Student: The target is the regulatory subunit of a CPA2-family potassium/proton antiporter, or possibly one domain of it. Its site spreads greasy side chains across strands and loops, with charged ones among them. How does a helical minibinder cover the grease while accommodating the charges?

The target sequence is: MHFKETDLPGIGRKYWLHTRSGEHLVIVVHNDERRDLFHMESGDQAEDLGDMVSLVTLDDDEARAVAAIVGGMTYKPQFQNEREVMLEGLLIEWLRIEPHAACIGKTIGEMNIRQVTGVAILAAVDKEKQKQFNPGPEYVFTSGATIVVAGERDQLKQLKQWLTDGRM

The 73-residue starting binder is: GPTPEQKAELREILAHFQKNYRDVSFRIVDLAEELGGADGKRAAELRQAIKEAQAEQADNKSYIEALKVKLAQ

Modelled complex:
Amino acid sequence: MHFKETDLPGIGRKYWLHTRSGEHLVIVVHNDERRDLFHMESGDQAEDLGDMVSLVTLDDDEARAVAAIVGGMTYKPQFQNEREVMLEGLLIEWLRIEPHAACIGKTIGEMNIRQVTGVAILAAVDKEKQKQFNPGPEYVFTSGATIVVAGERDQLKQLKQWLTDGRM
Amino acid sequence: GPTPEQKAELREILAHFQKNYRDVSFRIVDLAEELGGADGKRAAELRQAIKEAQAEQADNKSYIEALKVKLAQ
Repeated sequence: MHFKETDLPGIGRKYWLHTRSGEHLVIVVHNDERRDLFHMESGDQAEDLGDMVSLVTLDDDEARAVAAIVGGMTYKPQFQNEREVMLEGLLIEWLRIEPHAACIGKTIGEMNIRQVTGVAILAAVDKEKQKQFNPGPEYVFTSGATIVVAGERDQLKQLKQWLTDGRM
Repeated sequence: GPTPEQKAELREILAHFQKNYRDVSFRIVDLAEELGGADGKRAAELRQAIKEAQAEQADNKSYIEALKVKLAQ
């Protein structure tokens, strides 16, 4: 068993456990009380970290529940509260690039999509159904492509106008 | 709501951003650990890299949540 603690300036504290079964668990306790649990593969040597297998993020309440269960303590059912999604989230839309759209032949970078509209382009699918995830500023808009976008309602309206007309 | 084909497409997009989120989350840990042993120009570079990675992490989290909401429709 190998156990190491490391301070993470401005972030929190890192705990690294190399278990007797040969697994690597890296736990980060953040200053805002979140916990990240990283399950890591071994690297070239068994004692080294390799690729990440998974990440689980817990809030403070969830972390306390897990600690009680893993530590073999009796857990009282304080986690009966329902969680509400209270945040106004981003909308997801599919936008087809029409044949006469002003954006055709220009790049995401040239149109300055994020700065002008606030909208993120998450993926693009061309006429041949080739997919590009998280396309960069070099992506060129083509006729008949469909983009998958995320943004607020007003931002999406602005994006549609920007792509079609080149004006807001 | 999205069609079955659209949902399949969204699941691929979601998987992509979930991977990015996990990768950037650990990259922040690596950068912060290096910052603990750095000074001068290197410390300033690491603080800026962490700030940029944190912004990327927050963006990815927002996309993941929006994709999950859309998939639930």

Tutor: It lays a long first helix across the strands and a second helix alongside. Every structure and binding verdict here comes from computation, with no measurement behind it. Each mutant is compared with the reference, the best design so far.

Student: What does E9→L/E12→L do in the binder's first helix?

Tutor: Computed binding is essentially unchanged. The binder gives up a hydrogen bond to target W94 and a salt bridge to target K131, and its K70 leaves W94. Both leucines rest against K131, so nonpolar contact with that lysine may offset the losses.

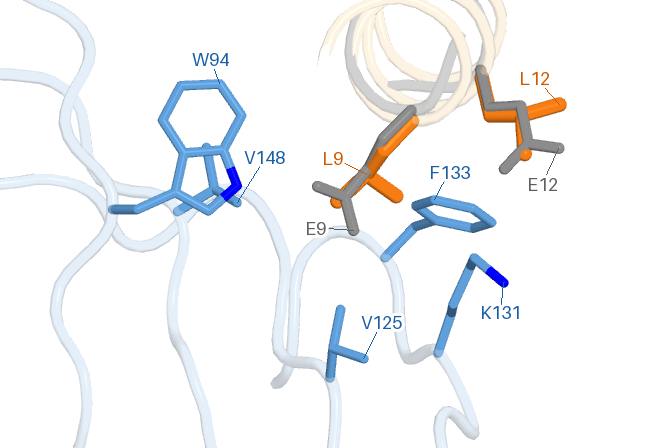
E9→L/E12→L near target W94, K131 and F133, with old side chains gray, new ones orange and target residues blue. These views use one predicted model apiece and draw its polar contacts as dashes; a bond that most other predictions lack is treated as absent in the text.

Student: And Q6→I/L10→S, on the same helix?

Tutor: That mutant underperforms in silico. Both original residues lie against target W94. Isoleucine keeps that contact, but serine hardly reaches the ring. Uncovering the tryptophan is a plausible cost, though neither mutation is tested alone.

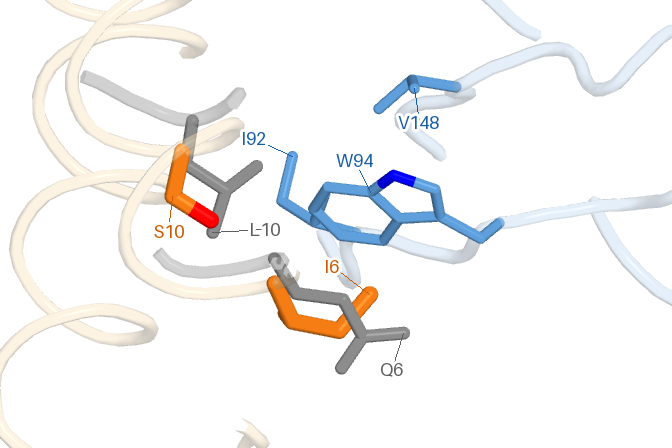
Q6→I/L10→S beside target I92, W94 and V148.

Student: What about S25→G/K70→F, one in each helix?

Tutor: It is less likely to bind, by the model. Binder S25 sits against target F38, and K70 against target I92 and W94. The mutant has no reliable placement, so contacts cannot explain the result. Glycine might loosen the helix, or phenylalanine might fit poorly.

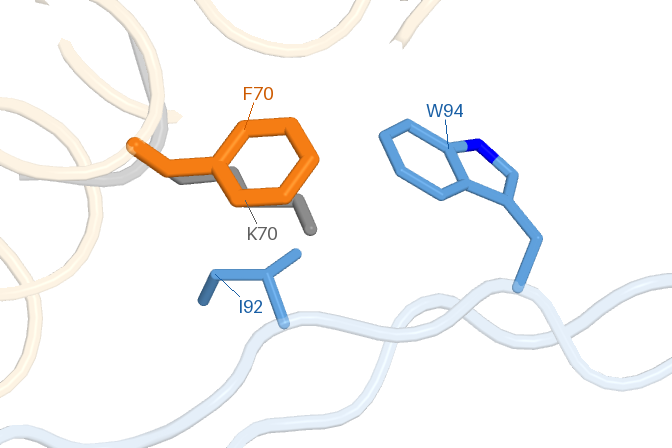
K70→F with target I92 and W94.

Student: How does A32→V/L67→R fare?

Tutor: Computed binding goes down sharply. In the reference, A32 nestles against target L8 and I11, and L67 against target I92 and L122. The model cannot dock this mutant with confidence. I suspect the charge placed in a greasy patch, but valine could also crowd the alanine's space.

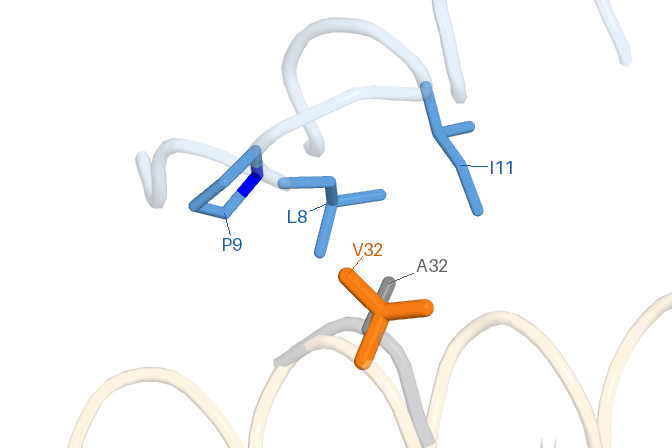
A32→V near target L8, P9 and I11.

Student: What happens with H16→A/S25→D?

Tutor: It performs about as well as the reference in silico. Alanine still touches target F133, as histidine does. Aspartate trades target F38 for L55 and approaches the like-charged D36. That looks unfavorable, yet the pair is tolerated.

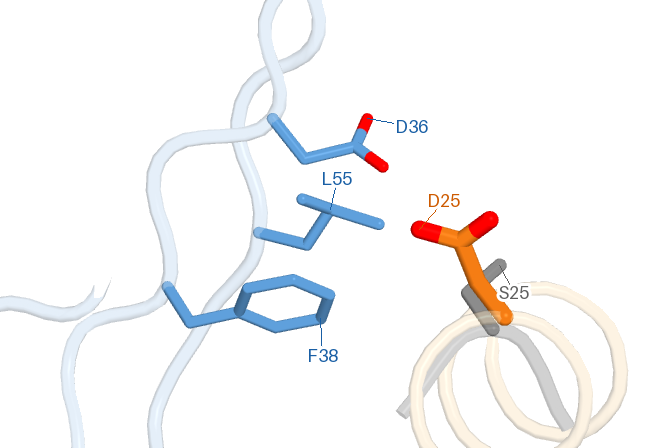
S25→D among target D36, F38 and L55.

Student: And Q57→E/E65→H, in the second helix?

Tutor: This one is more likely to bind, by the model, and becomes the reference. Neither original residue has a steady target contact. Now E57 forms a salt bridge with target R34, while H65 only grazes target G89. Binder Y21 and S25 also gain hydrogen bonds to R34, and binder I28 meets target I11. Pairing with the arginine is an appealing explanation, but the mutations share the credit.

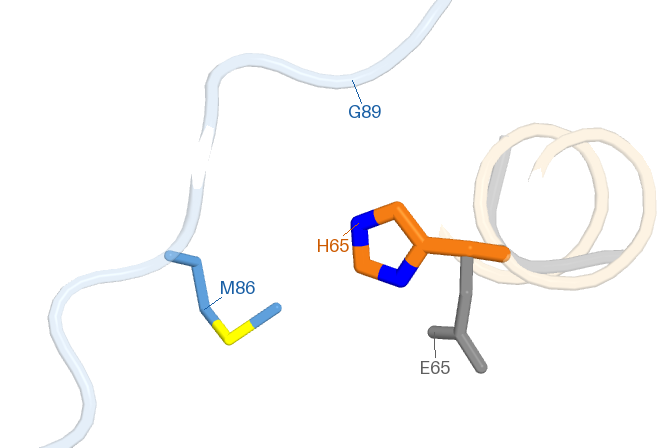
E65→H near target M86 and G89.

Student: From there, what does S25→A/L35→D do?

Tutor: Computed binding holds about level. Alanine rests on target F38, and both S25 and Y21 lose their hydrogen bonds to target R34, suggesting those bonds are dispensable. Binder position 35 only skims target P9, as leucine or as aspartate.

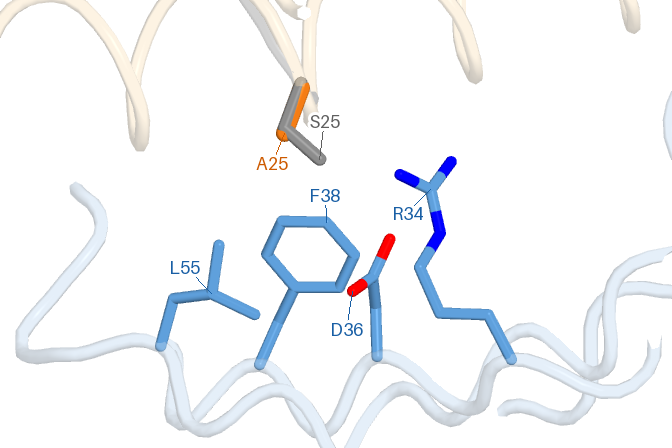
S25→A with target R34, D36, F38 and L55.

Student: How about E12→R/H16→I?

Tutor: The mutant underperforms in silico. Both positions keep touching target F133, but the salt bridge to target K131 gives way to neighboring positive charges. The Y21 and S25 bonds to target R34 also disappear. Since the earlier mutant with leucine at 12 holds level, repulsion seems a likelier cause than the missing bridge alone.

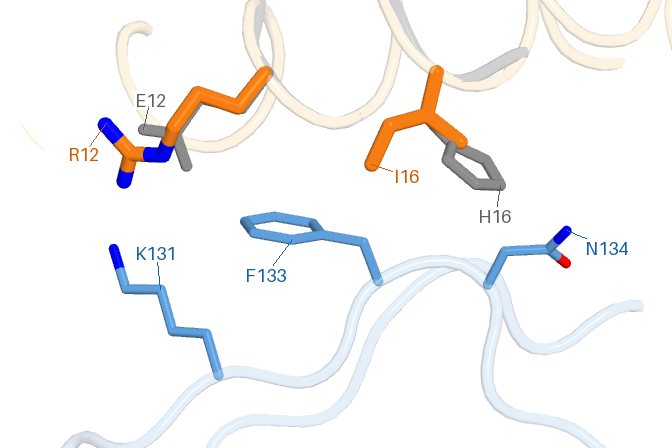
E12→R/H16→I beside target K131, F133 and N134.

Student: What comes of D59→N/Y63→N?

Tutor: By the model, it is far less likely to bind. Binder D59 forms a salt bridge with target R114, and Y63 hydrogen-bonds to that arginine while covering target L90, A120 and L122. N59 scarcely reaches R114, and N63 keeps only L122. Binder I13 and L67 lose hydrophobic contacts too, so the disturbance seems to spread.

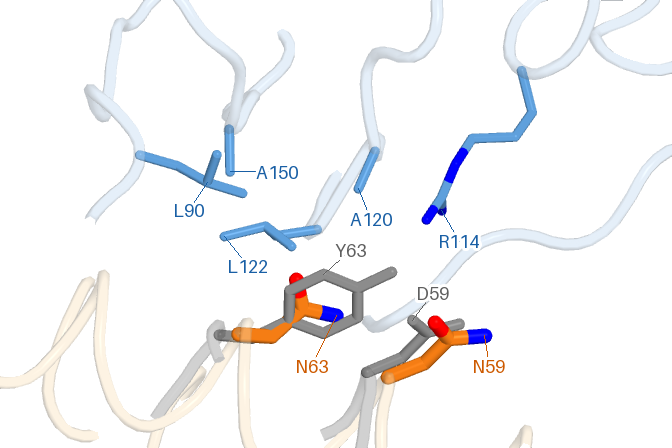
D59→N/Y63→N near target L90, R114, A120 and L122.

Student: And S25→T/S62→A?

Tutor: In silico, there is little to choose between it and the reference. Threonine exchanges the hydrogen bond to target R34 for contact with target F38 and L55. Binder position 62 brushes target L90 either way. Position 25 appears to accept several small side chains.

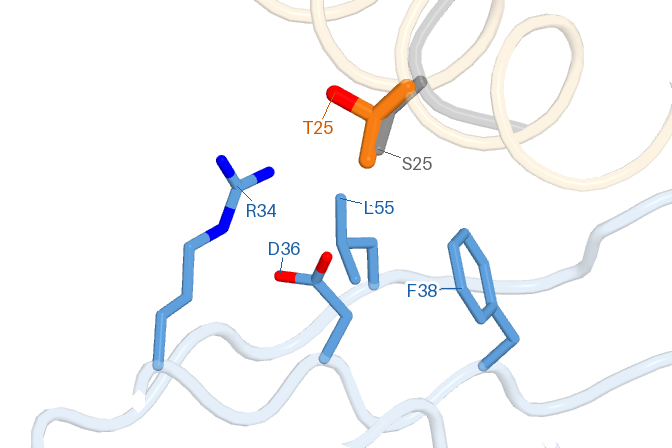
S25→T among target R34, D36, F38 and L55.

Student: What does E9→A/L67→I give?

Tutor: Computed binding goes down. Alanine drops the hydrogen bond to target W94 and finds no substitute, and binder K70 leaves that ring. Isoleucine keeps target L122 but misses I92. Branching close to the backbone may suit this spot less well, though either mutation could be responsible.

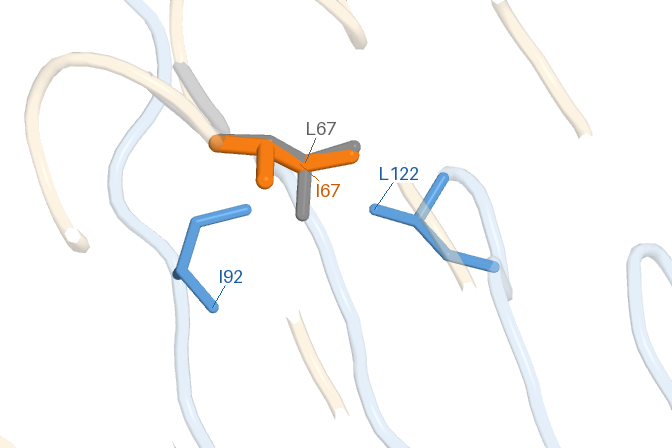
L67→I against target I92 and L122.

Student: And Q6→S/L35→S?

Tutor: It is less likely to bind, by the model. Binder position 6 still touches target W94, and position 35 still only skims target P9, so the contacts leave this unexplained. Serine's weaker preference for helices might contribute.

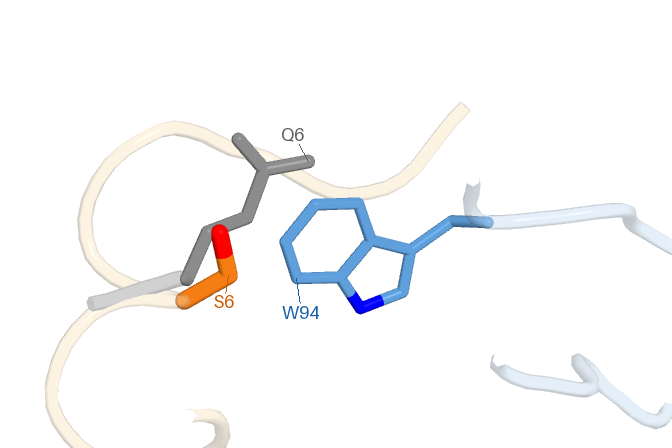
Q6→S beside target W94.

Student: What about D59→I/Y63→I?

Tutor: It underperforms by a wide margin in silico. The salt bridge and hydrogen bond to target R114 vanish, and I63 keeps target L122 but loses L90 and A120. With polar and greasy replacements both faring so poorly, I infer that this patch needs the acid, the broad ring with its hydroxyl, or both.

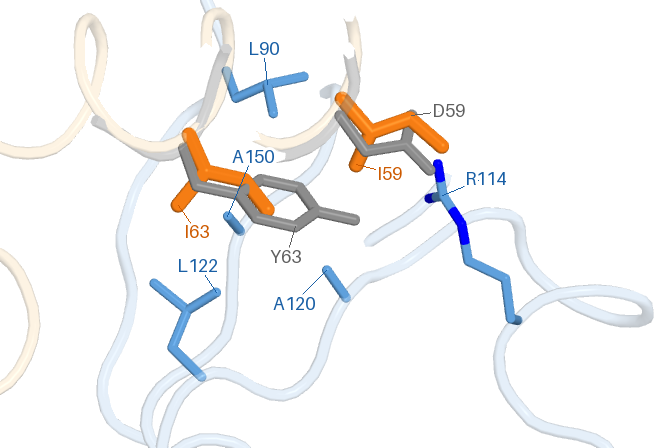
D59→I/Y63→I near target L90, R114, A120 and L122.

Student: How does F17→M/L67→A compare?

Tutor: Computed binding goes down. Methionine retains the phenylalanine's contact with target L122 but loses N134. Alanine leaves L122 and hardly reaches target I92. Binder E5 gains a salt bridge to target K129, and binder K70 a hydrogen bond to the I92 backbone, but these apparently cannot make up for the thinner packing.

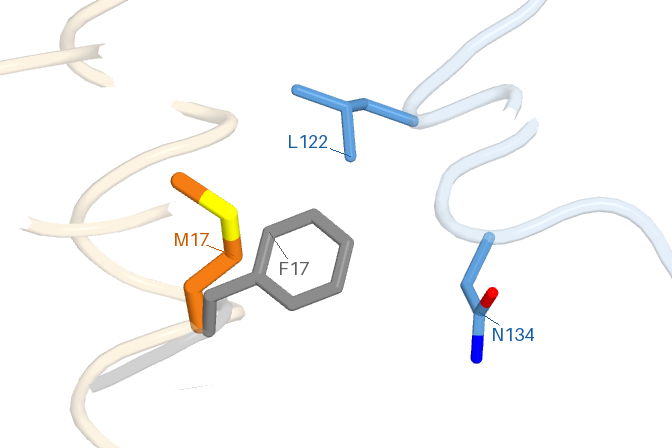
F17→M beside target L122 and N134.

Student: What happens with E9→L/V69→Y?

Tutor: It outperforms the reference in silico and takes its place. Leucine trades the hydrogen bond to target W94 for packing against V125 and K131. Where valine has no steady contact, tyrosine lies along the target loop of M86, L87 and E88. Binder H65 now touches M86 and hydrogen-bonds to the L87 backbone.

Student: Does the earlier E9→L mutant tell us which mutation matters?

Tutor: Only partly. Its level result points toward the tyrosine, but it also lacks E12 and has a different background, so neither mutation is isolated.

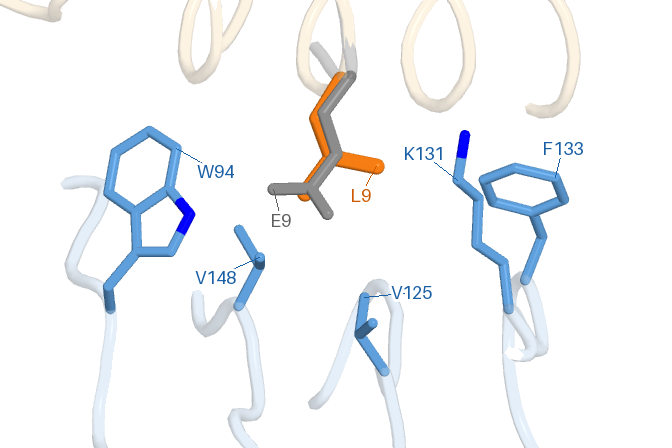
E9→L among target W94, V125, K131 and F133.

Student: And I13→M/F26→W?

Tutor: Computed binding goes up, making this the reference. Methionine occupies the same hydrophobic patch as isoleucine, formed by target L122, A123, F133 and V148. Tryptophan keeps target F38 and M40 and extends to V26 and L49. Binder L9 picks up target W94 and F133, although binder L67 loses I92. Broader nonpolar coverage may explain the gain, with the two mutations inseparable.

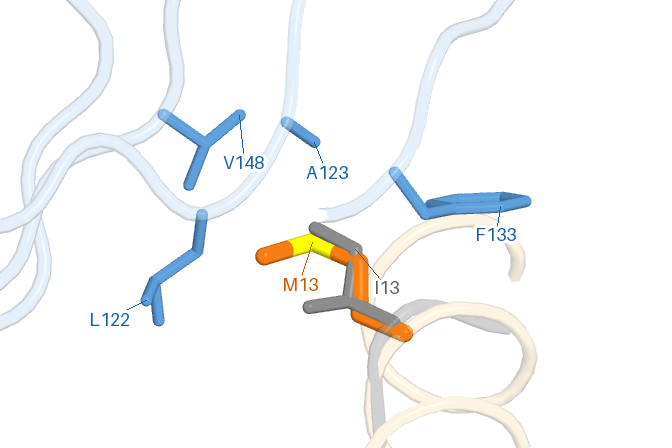
I13→M against target L122, A123, F133 and V148.

Student: Which design comes out best overall?

Tutor: That one, carrying Q57→E/E65→H, E9→L/V69→Y and I13→M/F26→W. By the model it is far more likely to bind than the starting design, and its interface is predicted with confidence.

Its sequence is: GPTPEQKALLREMLAHFQKNYRDVSWRIVDLAEELGGADGKRAAELRQAIKEAQAEEADNKSYIHALKYKLAQ

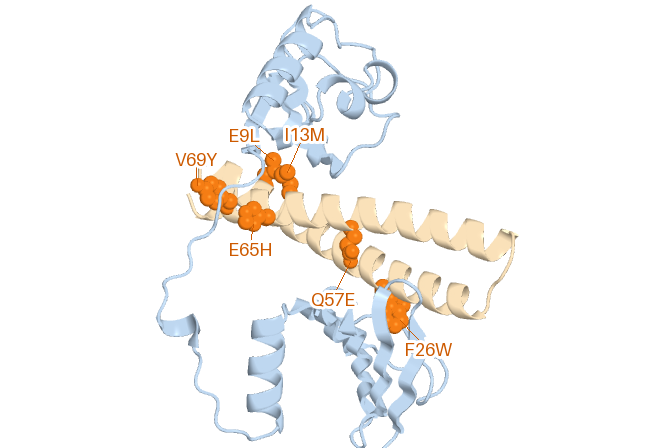
The whole final complex, with the target pale blue, the binder pale orange and side chains that differ from the start as orange spheres.

Student: So what does this target want from a binder?

Tutor: The predictions favor broad hydrophobic coverage with well-placed acids. On the first helix, that means L9 and L10 by target W94, M13 and F17 over target L122, and a large aromatic at 26 over target F38 and M40. On the second, they favor Y63 over target L90, A120 and L122, leucine at 67, and Y69 with H65 along the M86 loop.

The strongest evidence is for keeping binder D59 and Y63 together at target R114. The favored design also pairs its E57 with target R34 and its E12 with target K131, while binder position 25 tolerates alanine, threonine or aspartate.

Because the mutations come in pairs, the warnings are inferences. The predictions argue against replacing the D59 and Y63 pair, putting positive charge at binder positions 12 or 67, and shrinking the side chains that cover target W94 and L122.